# Minibinder variants against a Chloroflexota protein

The target is a sulfatase-modifying factor enzyme-like domain-containing protein from Chloroflexota.

Target sequence: MDGHKVGGGEWSRVHVAWRDVVAFCQWLSQASERMFRLPTEAEWEKASRGNDGRIFPWGDQSPDRTRCNFNMHVGDTTPVGQYPQGVSPFGALDMAGNVWEWTSSLWGKSSGRPDFAYPYDPQDGREDLSASGTMLRVLRGGAFRRSAKLVRCAMRNWHGPSLCYGDLGFRVTASHLHS

Starting binder sequence: MDADMQRVTISDDDGGDEVIWLAFDNRAFRRFKQFDDLLFRGANPDDPEVRRLKRELLEEVERLLRQ

Predicted structure:
Amino acid sequence: MDGHKVGGGEWSRVHVAWRDVVAFCQWLSQASERMFRLPTEAEWEKASRGNDGRIFPWGDQSPDRTRCNFNMHVGDTTPVGQYPQGVSPFGALDMAGNVWEWTSSLWGKSSGRPDFAYPYDPQDGREDLSASGTMLRVLRGGAFRRSAKLVRCAMRNWHGPSLCYGDLGFRVTASHLHS
Amino acid sequence: MDADMQRVTISDDDGGDEVIWLAFDNRAFRRFKQFDDLLFRGANPDDPEVRRLKRELLEEVERLLRQ
Repeated sequence: MDGHKVGGGEWSRVHVAWRDVVAFCQWLSQASERMFRLPTEAEWEKASRGNDGRIFPWGDQSPDRTRCNFNMHVGDTTPVGQYPQGVSPFGALDMAGNVWEWTSSLWGKSSGRPDFAYPYDPQDGREDLSASGTMLRVLRGGAFRRSAKLVRCAMRNWHGPSLCYGDLGFRVTASHLHS
Repeated sequence: MDADMQRVTISDDDGGDEVIWLAFDNRAFRRFKQFDDLLFRGANPDDPEVRRLKRELLEEVERLLRQ
């Protein structure tokens, strides 16, 4: 609903286009001498799901209001960490619900059938950051307005890389310096 | 740890490199957008305001990485 900027130098609601996140990561990587990037969708899924094929980050139990922000129960985003019982096997919070999250991975040219389906193959071109801006990028995690079906670890969604929405955000990976 | 930010370390089970995941509260991203928007609108990169925004952004990134 309210996606407007606030005046007087105050921060607006964050509206995050894929293209802007990639530019941010590239800038950070150059400025900090570390490697920042969006996760691949496979990395995102592993972080949320672990190794045992669970449906949700906490396991196979259906979502409820103690585990994640979904299904309009709150009606807006919530700060990170309000759902400690929704933690993933690696300790990641808010992987289910709240906001969709950008990944680096390509979905394909159209909203229908993906050009880059599972099984995941990192070598098939799906991780090309320079692909045409008409190619769709994969989103993961669901959002606060989405049902239980859409907050599953394996759920894949998509959007255009120049679009932004109030229920769409990101997280990044920072690679260790080679230690 | 700030409730809007999370640092999580994930290791590849095959012995690959460790990855640090940062769930930003978007403060660093918002500072980047402010800096980038100024340059897009033609601000001089040597302008004190532009240089200050760059410094603040780098300091925020360093703070996040040291946690």

Every structure and outcome here is computed, and none has been confirmed by experiment.

## Variant 1

Are p.Asp4Glu and p.Leu22Val likely to reinforce the interaction with the target?

No, it is likely left as is, and the starting design stays. Loop position 4 only grazes target Val80 with either acid. In strand 2, Val22 loses leucine's packing against target Val172 but keeps the backbone hydrogen bond, which may matter more.

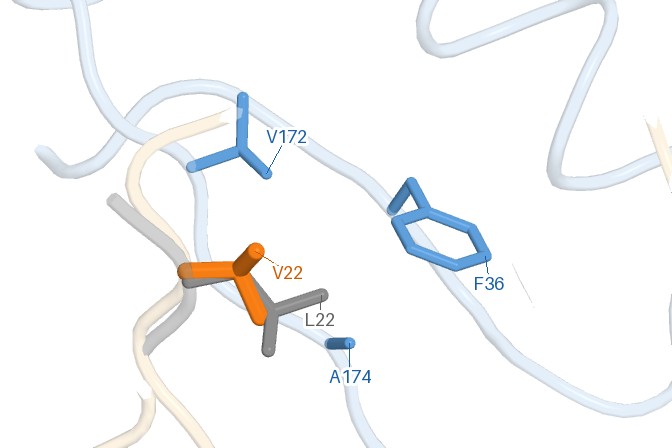
p.Leu22Val near target Phe36, Val172 and Ala174, with the old side chain gray, the new one orange and target residues blue. The close-ups each come from a single predicted structure, whose polar contacts are dashed; the text follows the consensus of the predictions, so the two can differ.

## Variant 2

If built, would a variant with p.Phe24Leu and p.Ala28Lys be expected to outbind the starting design?

Probably not; they'd be even, so neither change is kept. The binder's loop residue 24 still meets target Phe24 and Phe170 as leucine, though it loses Val172, suggesting that an aromatic ring is optional. In helix 1, Lys28 gives up only alanine's faint touch on target Phe24.

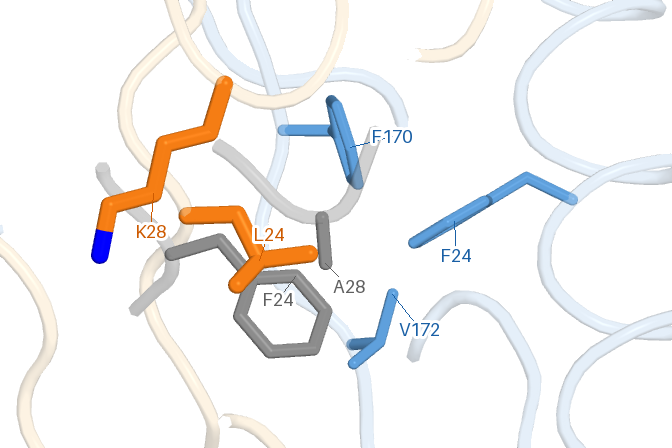
p.Phe24Leu and p.Ala28Lys with target Phe24, Phe170 and Val172.

## Variant 3

With p.Asn26Pro and p.Phe35Tyr, is the binder predicted to bind less well?

No, it is predicted to bind better, and both changes carry forward. Asn26 touches only target Val14, whereas Pro26 also reaches Glu10 and Trp11. Proline's rigid ring often suits the start of a helix, as here in helix 1. Farther along, Tyr35 keeps phenylalanine's contact with target Trp27. Either change could be responsible.

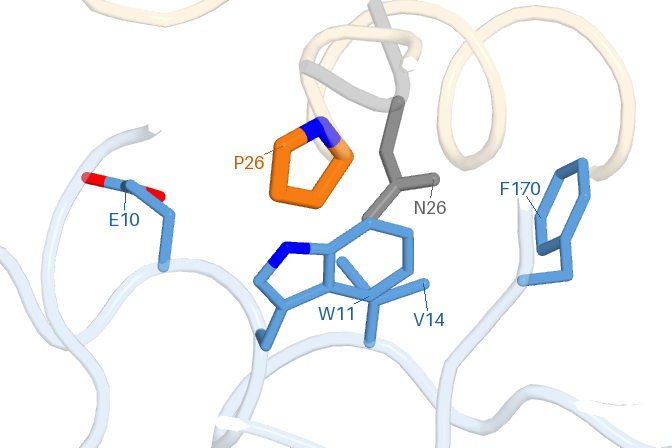
p.Asn26Pro with target Glu10, Trp11, Val14 and Phe170.

## Variant 4

Does p.Leu57Phe help predicted binding, hurt it, or make no difference?

It hurts and is dropped. In helix 2, Leu57 rests on target Trp27, and phenylalanine adds target Phe24. However, binder Arg27, Phe29 and Phe32 lose contacts with target Glu10, Val21 and Ala23, respectively. The larger ring may nudge helix 1 out of place.

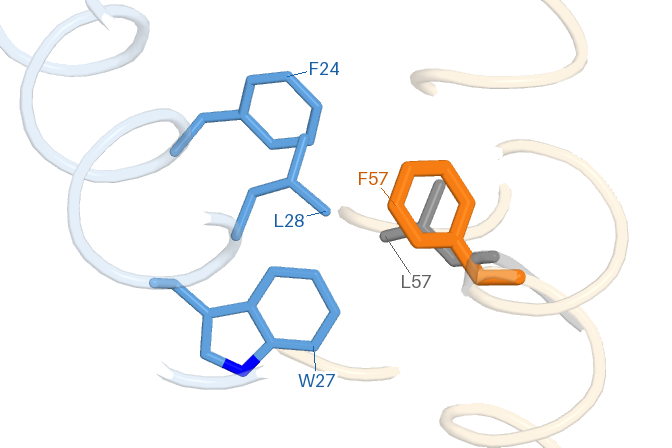
p.Leu57Phe with target Phe24, Trp27 and Leu28.

## Variant 5

Is the interaction likely to be strengthened by p.Val19Thr, p.Tyr35Val and p.Leu58Val?

No, it is likely undermined, and all are discarded. Beforehand, Val19 in strand 2 touches target Thr173, Tyr35 touches Trp27, and Leu58 in helix 2 touches Trp27 and Ala31. The variant cannot be placed reliably, so its contacts are unknown. Shrinking the side chains around target Trp27 is one plausible cause.

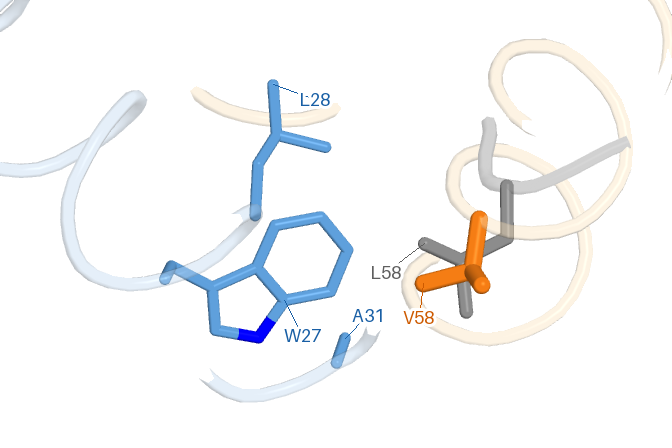
p.Leu58Val with target Trp27, Leu28 and Ala31.

## Variant 6

Assuming a variant with p.Phe24Gln and p.Phe32Gln were made, would its predicted binding beat that of the best design so far?

Probably not; it is predicted to fall far short and is set aside. Binder Phe24 lies against target Phe24 and Val172, while Phe32 in helix 1 covers target Ala23, Phe24 and Trp27. No dependable binding arrangement emerges with the glutamines, whose polar amides presumably suit this greasy surface poorly.

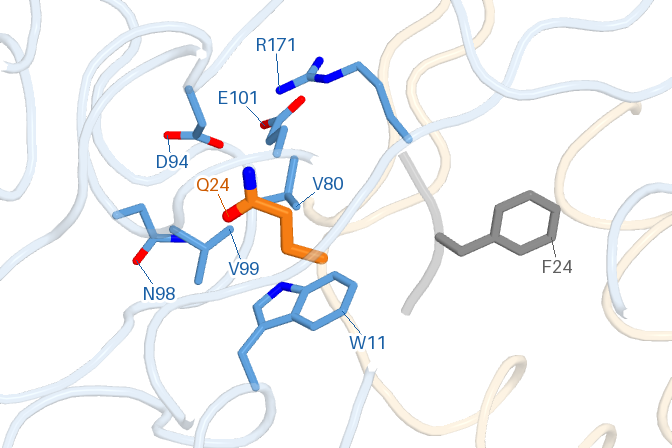
p.Phe24Gln, with the variant laid onto the earlier design's pose, near target Trp11, Val80, Asp94, Asn98, Val99, Glu101 and Arg171.

## Variant 7

Is p.Gln6Ile expected to weaken binding?

Yes, weaker binding is expected, so glutamine stays. From its loop, Gln6 hydrogen-bonds to the target backbone at Gly91 and Leu93 and nestles against Ala92 and Leu93. Isoleucine's side chain cannot form hydrogen bonds and merely brushes Gly91 and Ala92, which probably explains the loss.

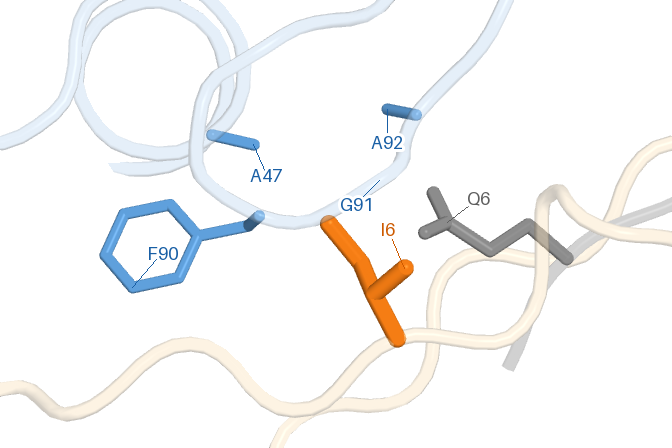
p.Gln6Ile, with the old binder laid onto the new pose, near target Ala47, Phe90, Gly91 and Ala92.

## Variant 8

How do p.Ala23Gln and p.Phe32Trp rate for predicted binding: helpful, harmful or neutral?

Helpful, and both are kept. Loop residue Ala23 hardly reaches target Val80 and Arg171, but glutamine contacts both and hydrogen-bonds to Arg171. Trp32 retains target Ala23, Phe24 and Trp27 and extends to Asp20. Both longer side chains appear to fill available space, though their contributions cannot be separated.

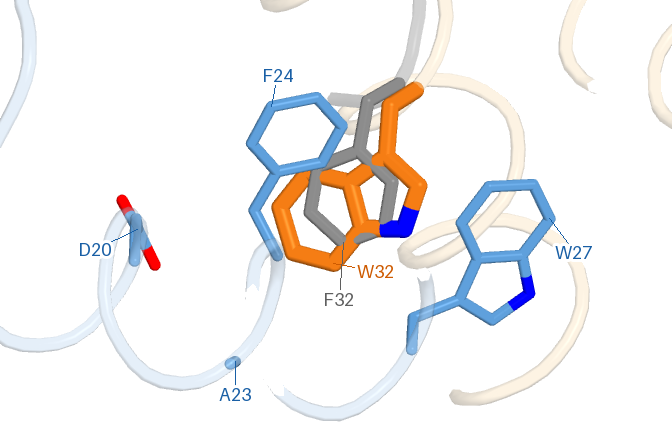
p.Phe32Trp with target Asp20, Ala23, Phe24 and Trp27.

## Variant 9

Is p.Arg30Met likely to reinforce the interaction?

Yes, it likely does, and Met30 joins the best design so far. The contacts do not explain why. In helix 1, Arg30 touches target Val14 and hydrogen-bonds to the backbone of Arg13, while methionine finds no lasting partner. Binder Gln23 also loses its hydrogen bond to target Arg171.

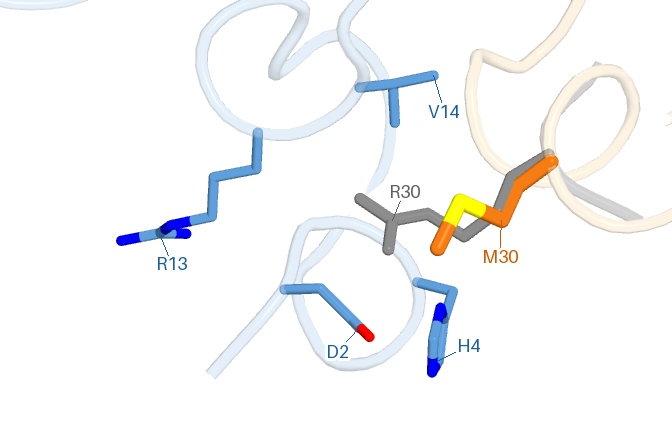
p.Arg30Met with target Asp2, His4, Arg13 and Val14.

## Variant 10

Would combining p.Ile10Val, p.Pro26Asn and p.Met30Tyr beat the best design so far in predicted binding?

Probably not; it would fall short, and none is retained. In strand 1, Val10 keeps isoleucine's contacts with target Ala47 and Phe90, and Tyr30 gains Val14. Asn26 gives up proline's contacts with target Glu10 and Trp11. That reversal is a plausible cause, consistent with variant 3, but it is not tested alone.

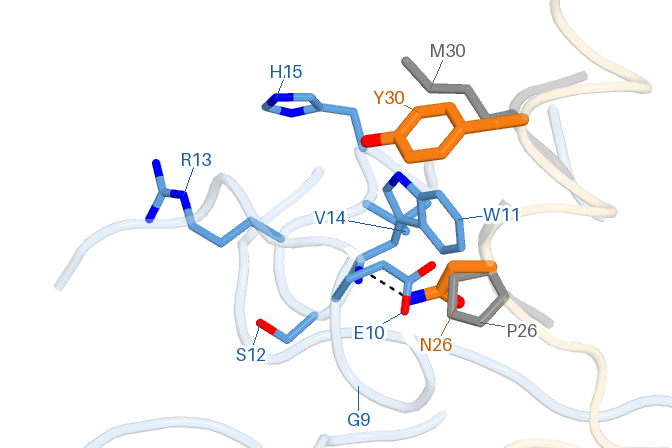
p.Pro26Asn and p.Met30Tyr with the target stretch from Gly9 to His15.

## Variant 11

Do p.Ile20Val and p.Leu65Ala lower predicted binding?

Yes, they lower it, and the pair is dropped. In strand 2, Val20 keeps the backbone hydrogen bond to target Ala174 but loses isoleucine's packing there. Late in helix 2, Ala65 still touches target Arg34 but no longer reaches Phe36 as leucine does. Either loss of nonpolar contact could matter.

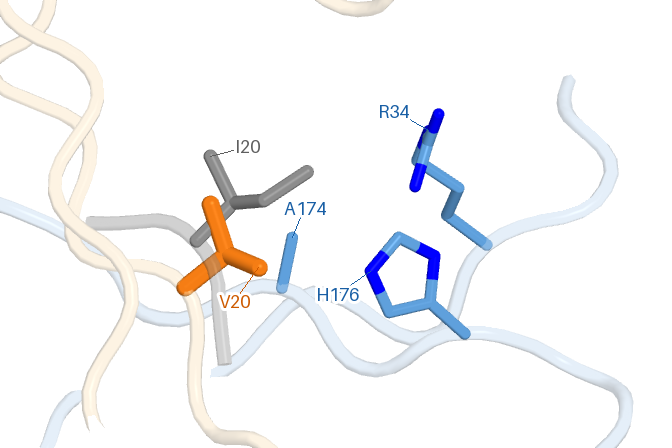
p.Ile20Val with target Arg34, Ala174 and His176.

## Variant 12

Taken alone, is p.Ile20Val predicted to help, hurt or be neutral?

It is predicted to be neutral, so Ile20 stays for now. Again the packing on target Ala174 disappears while the backbone hydrogen bond survives. This points to p.Leu65Ala as the likelier cause of the loss in variant 11.

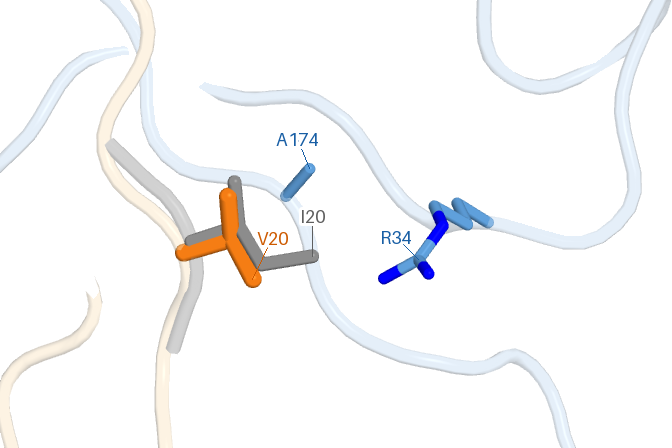
p.Ile20Val with target Arg34 and Ala174.

## Variant 13

Are p.Arg27Lys and p.Tyr35Ile likely to strengthen the interaction?

No, they likely undermine it severely, and both are discarded. In helix 1, Arg27 only skims target His4 and Val6, whereas lysine settles against Glu10. Ile35 loses tyrosine's contact with target Trp27. Together with variant 5, this suggests that position 35 benefits from an aromatic ring, although other changes accompany both substitutions.

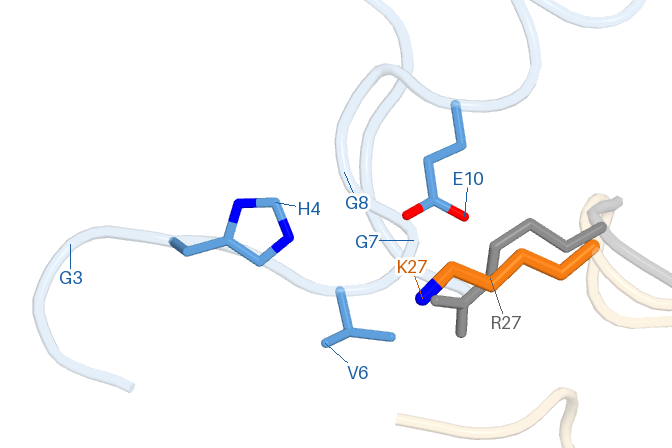
p.Arg27Lys with target Gly3, His4, Val6, Gly7, Gly8 and Glu10.

## Variant 14

If p.Glu18Gly were introduced, would the binder be expected to outdo the best design so far?

Probably not; they are predicted to bind about equally, and Glu18 remains. This loop residue scarcely meets target Ser175, and glycine makes no consistent contact, so there seems little to lose.

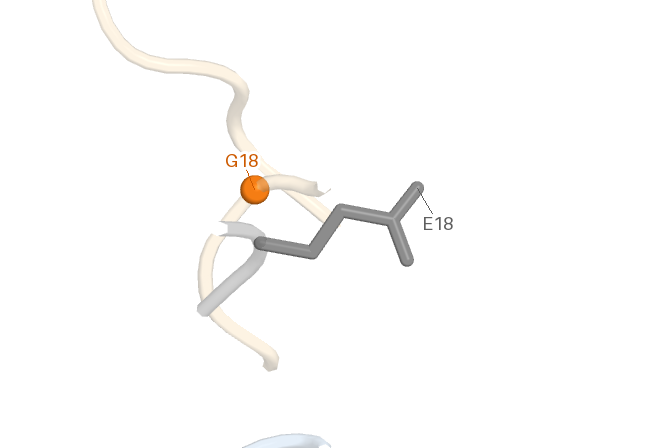
p.Glu18Gly, with no target residue close enough to be drawn.

## Variant 15

Is a variant with p.Leu22Tyr, p.Trp32Phe and p.Leu65Ala expected to bind less well?

Yes, much less well, and it is set aside. Tyr22 keeps leucine's contacts with target Phe36 and Val172, adds Ala174 and hydrogen-bonds to Arg34. However, Phe32 loses tryptophan's reach to target Asp20, and Ala65 trades leucine's packing on Arg34 and Phe36 for a backbone hydrogen bond to Arg34. Ala65 is again suspect, though the other changes may contribute.

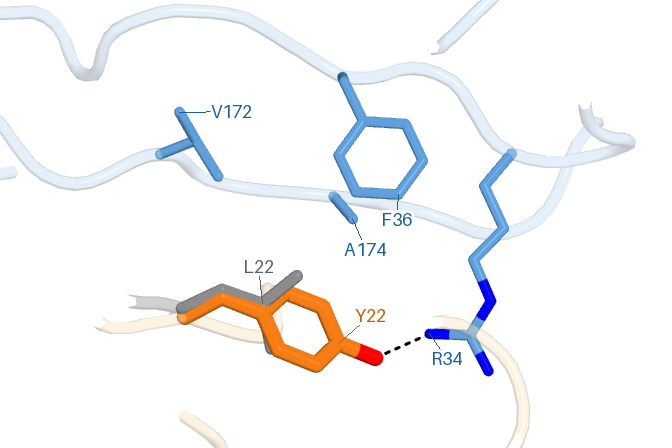
p.Leu22Tyr with target Arg34, Phe36, Val172 and Ala174.

## Variant 16

Do p.Ile20Val, p.Trp21Leu and p.Leu57Val help, hurt or leave predicted binding unchanged?

They help, and all carry forward. Val20 keeps its backbone bond to target Ala174 and is neutral alone, which points to the other changes. In strand 2, Leu21 retains target Pro39 and Arg171 but sheds tryptophan's contacts with Glu43, Trp44, Ala47 and Thr173. Val57 adds target Phe24 to Trp27. Smaller side chains may let the binder seat better, since binder Val8 now reaches target Phe90 and Val19 reaches Glu43.

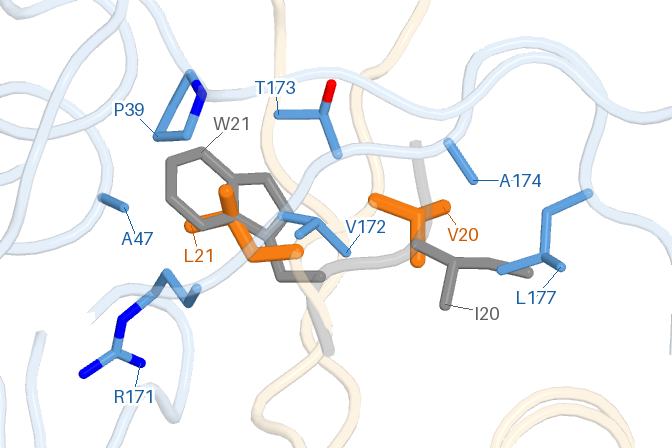
p.Trp21Leu and p.Ile20Val with target Pro39, Ala47, Arg171, Val172, Thr173, Ala174 and Leu177.

## Variant 17

Is the interaction likely to be reinforced by p.Phe24Ile, p.Met30Ala and p.Lys54Arg?

Yes, it is likely reinforced, and all are kept. Binder Ile24 holds target Val172 and exchanges Phe24 and Leu28 for Phe170, staying on nonpolar ground. Met30 by now touches target Arg13 and Val14, while Ala30 meets Val6 and Val14. In helix 2, Arg54 lies against target Trp27 as lysine does. Binder Gln23 also gains a hydrogen bond to the backbone of target Leu93. No single change can be credited.

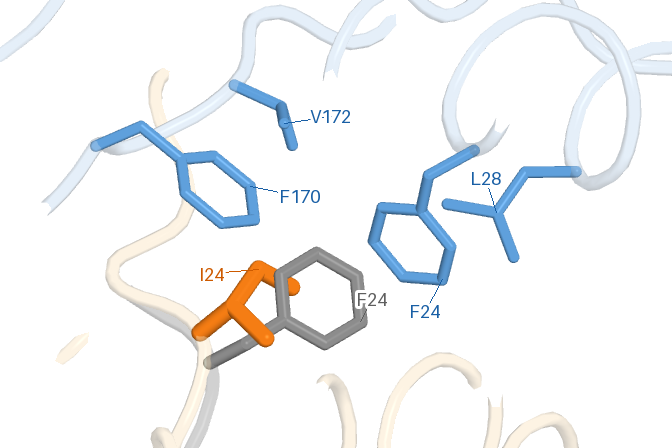
p.Phe24Ile with target Phe24, Leu28, Phe170 and Val172.

## Variant 18

Assuming p.Glu49Asp and p.Leu65Ile were built in, would predicted binding surpass that of the best design so far?

Probably not; it would fall short, so neither is adopted. Position 49 in helix 2 has no stable target contact with either acid. Ile65 keeps leucine's contact with target Arg34 and adds Phe36, so these contacts do not explain the loss. Both new residues tend to favor helices less, which might contribute.

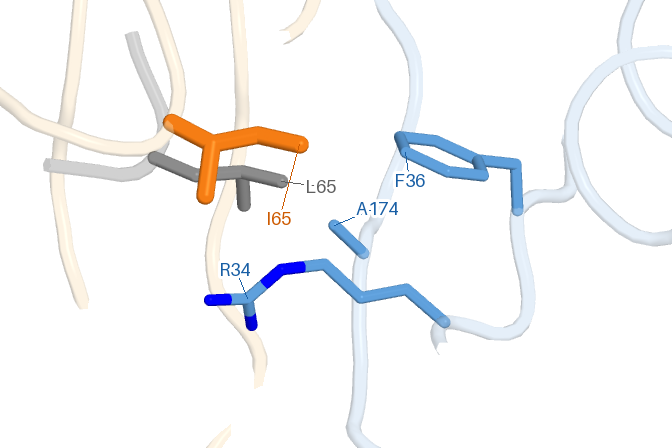
p.Leu65Ile with target Arg34, Phe36 and Ala174.

## The final design

Variant 17 is the best overall, with a confidently modelled interface and far better predicted binding than the starting design.

Final binder sequence: MDADMQRVTISDDDGGDEVVLLQIDPRAFARWKQYDDLLFRGANPDDPEVRRLRREVLEEVERLLRQ

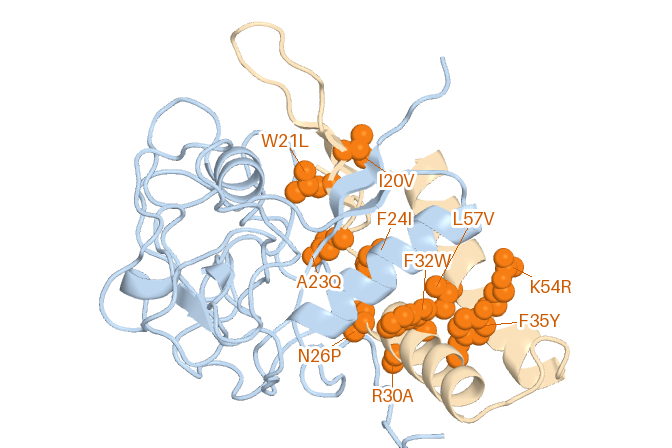
The whole final complex, with the target pale blue, the binder pale orange and side chains that differ from the start as orange spheres.

## What this target wants

The predictions favor a binder strand that pairs with target Val172 and Ala174 through backbone hydrogen bonds from positions 22 and 20. Moderate nonpolar side chains suit this strand, and position 21 does not need tryptophan.

They also favor nonpolar cover for target Phe24, Trp27 and Phe170, supplied by binder Ile24, Phe29, Trp32, Tyr35, Val57 and Leu58. Rings appear preferable at 32 and 35, while aliphatic residues serve at 24 and 57. Around this core, the favored design has Pro26 against target Glu10 and Trp11, a small residue at 30, and Leu65 beside target Arg34. Gln23 supplies hydrogen bonds, and binder Asp13 and Lys33 form salt bridges with target Lys46 and Asp20.

Single changes argue against phenylalanine at 57, isoleucine in place of Gln6, and arginine at 30. Grouped changes argue, less firmly, against glutamine at 24 and 32, valine or isoleucine at 35, and alanine or isoleucine at 65. Extra contacts alone do not guarantee better predicted binding, so each side chain should be judged by how the whole interface fits around it.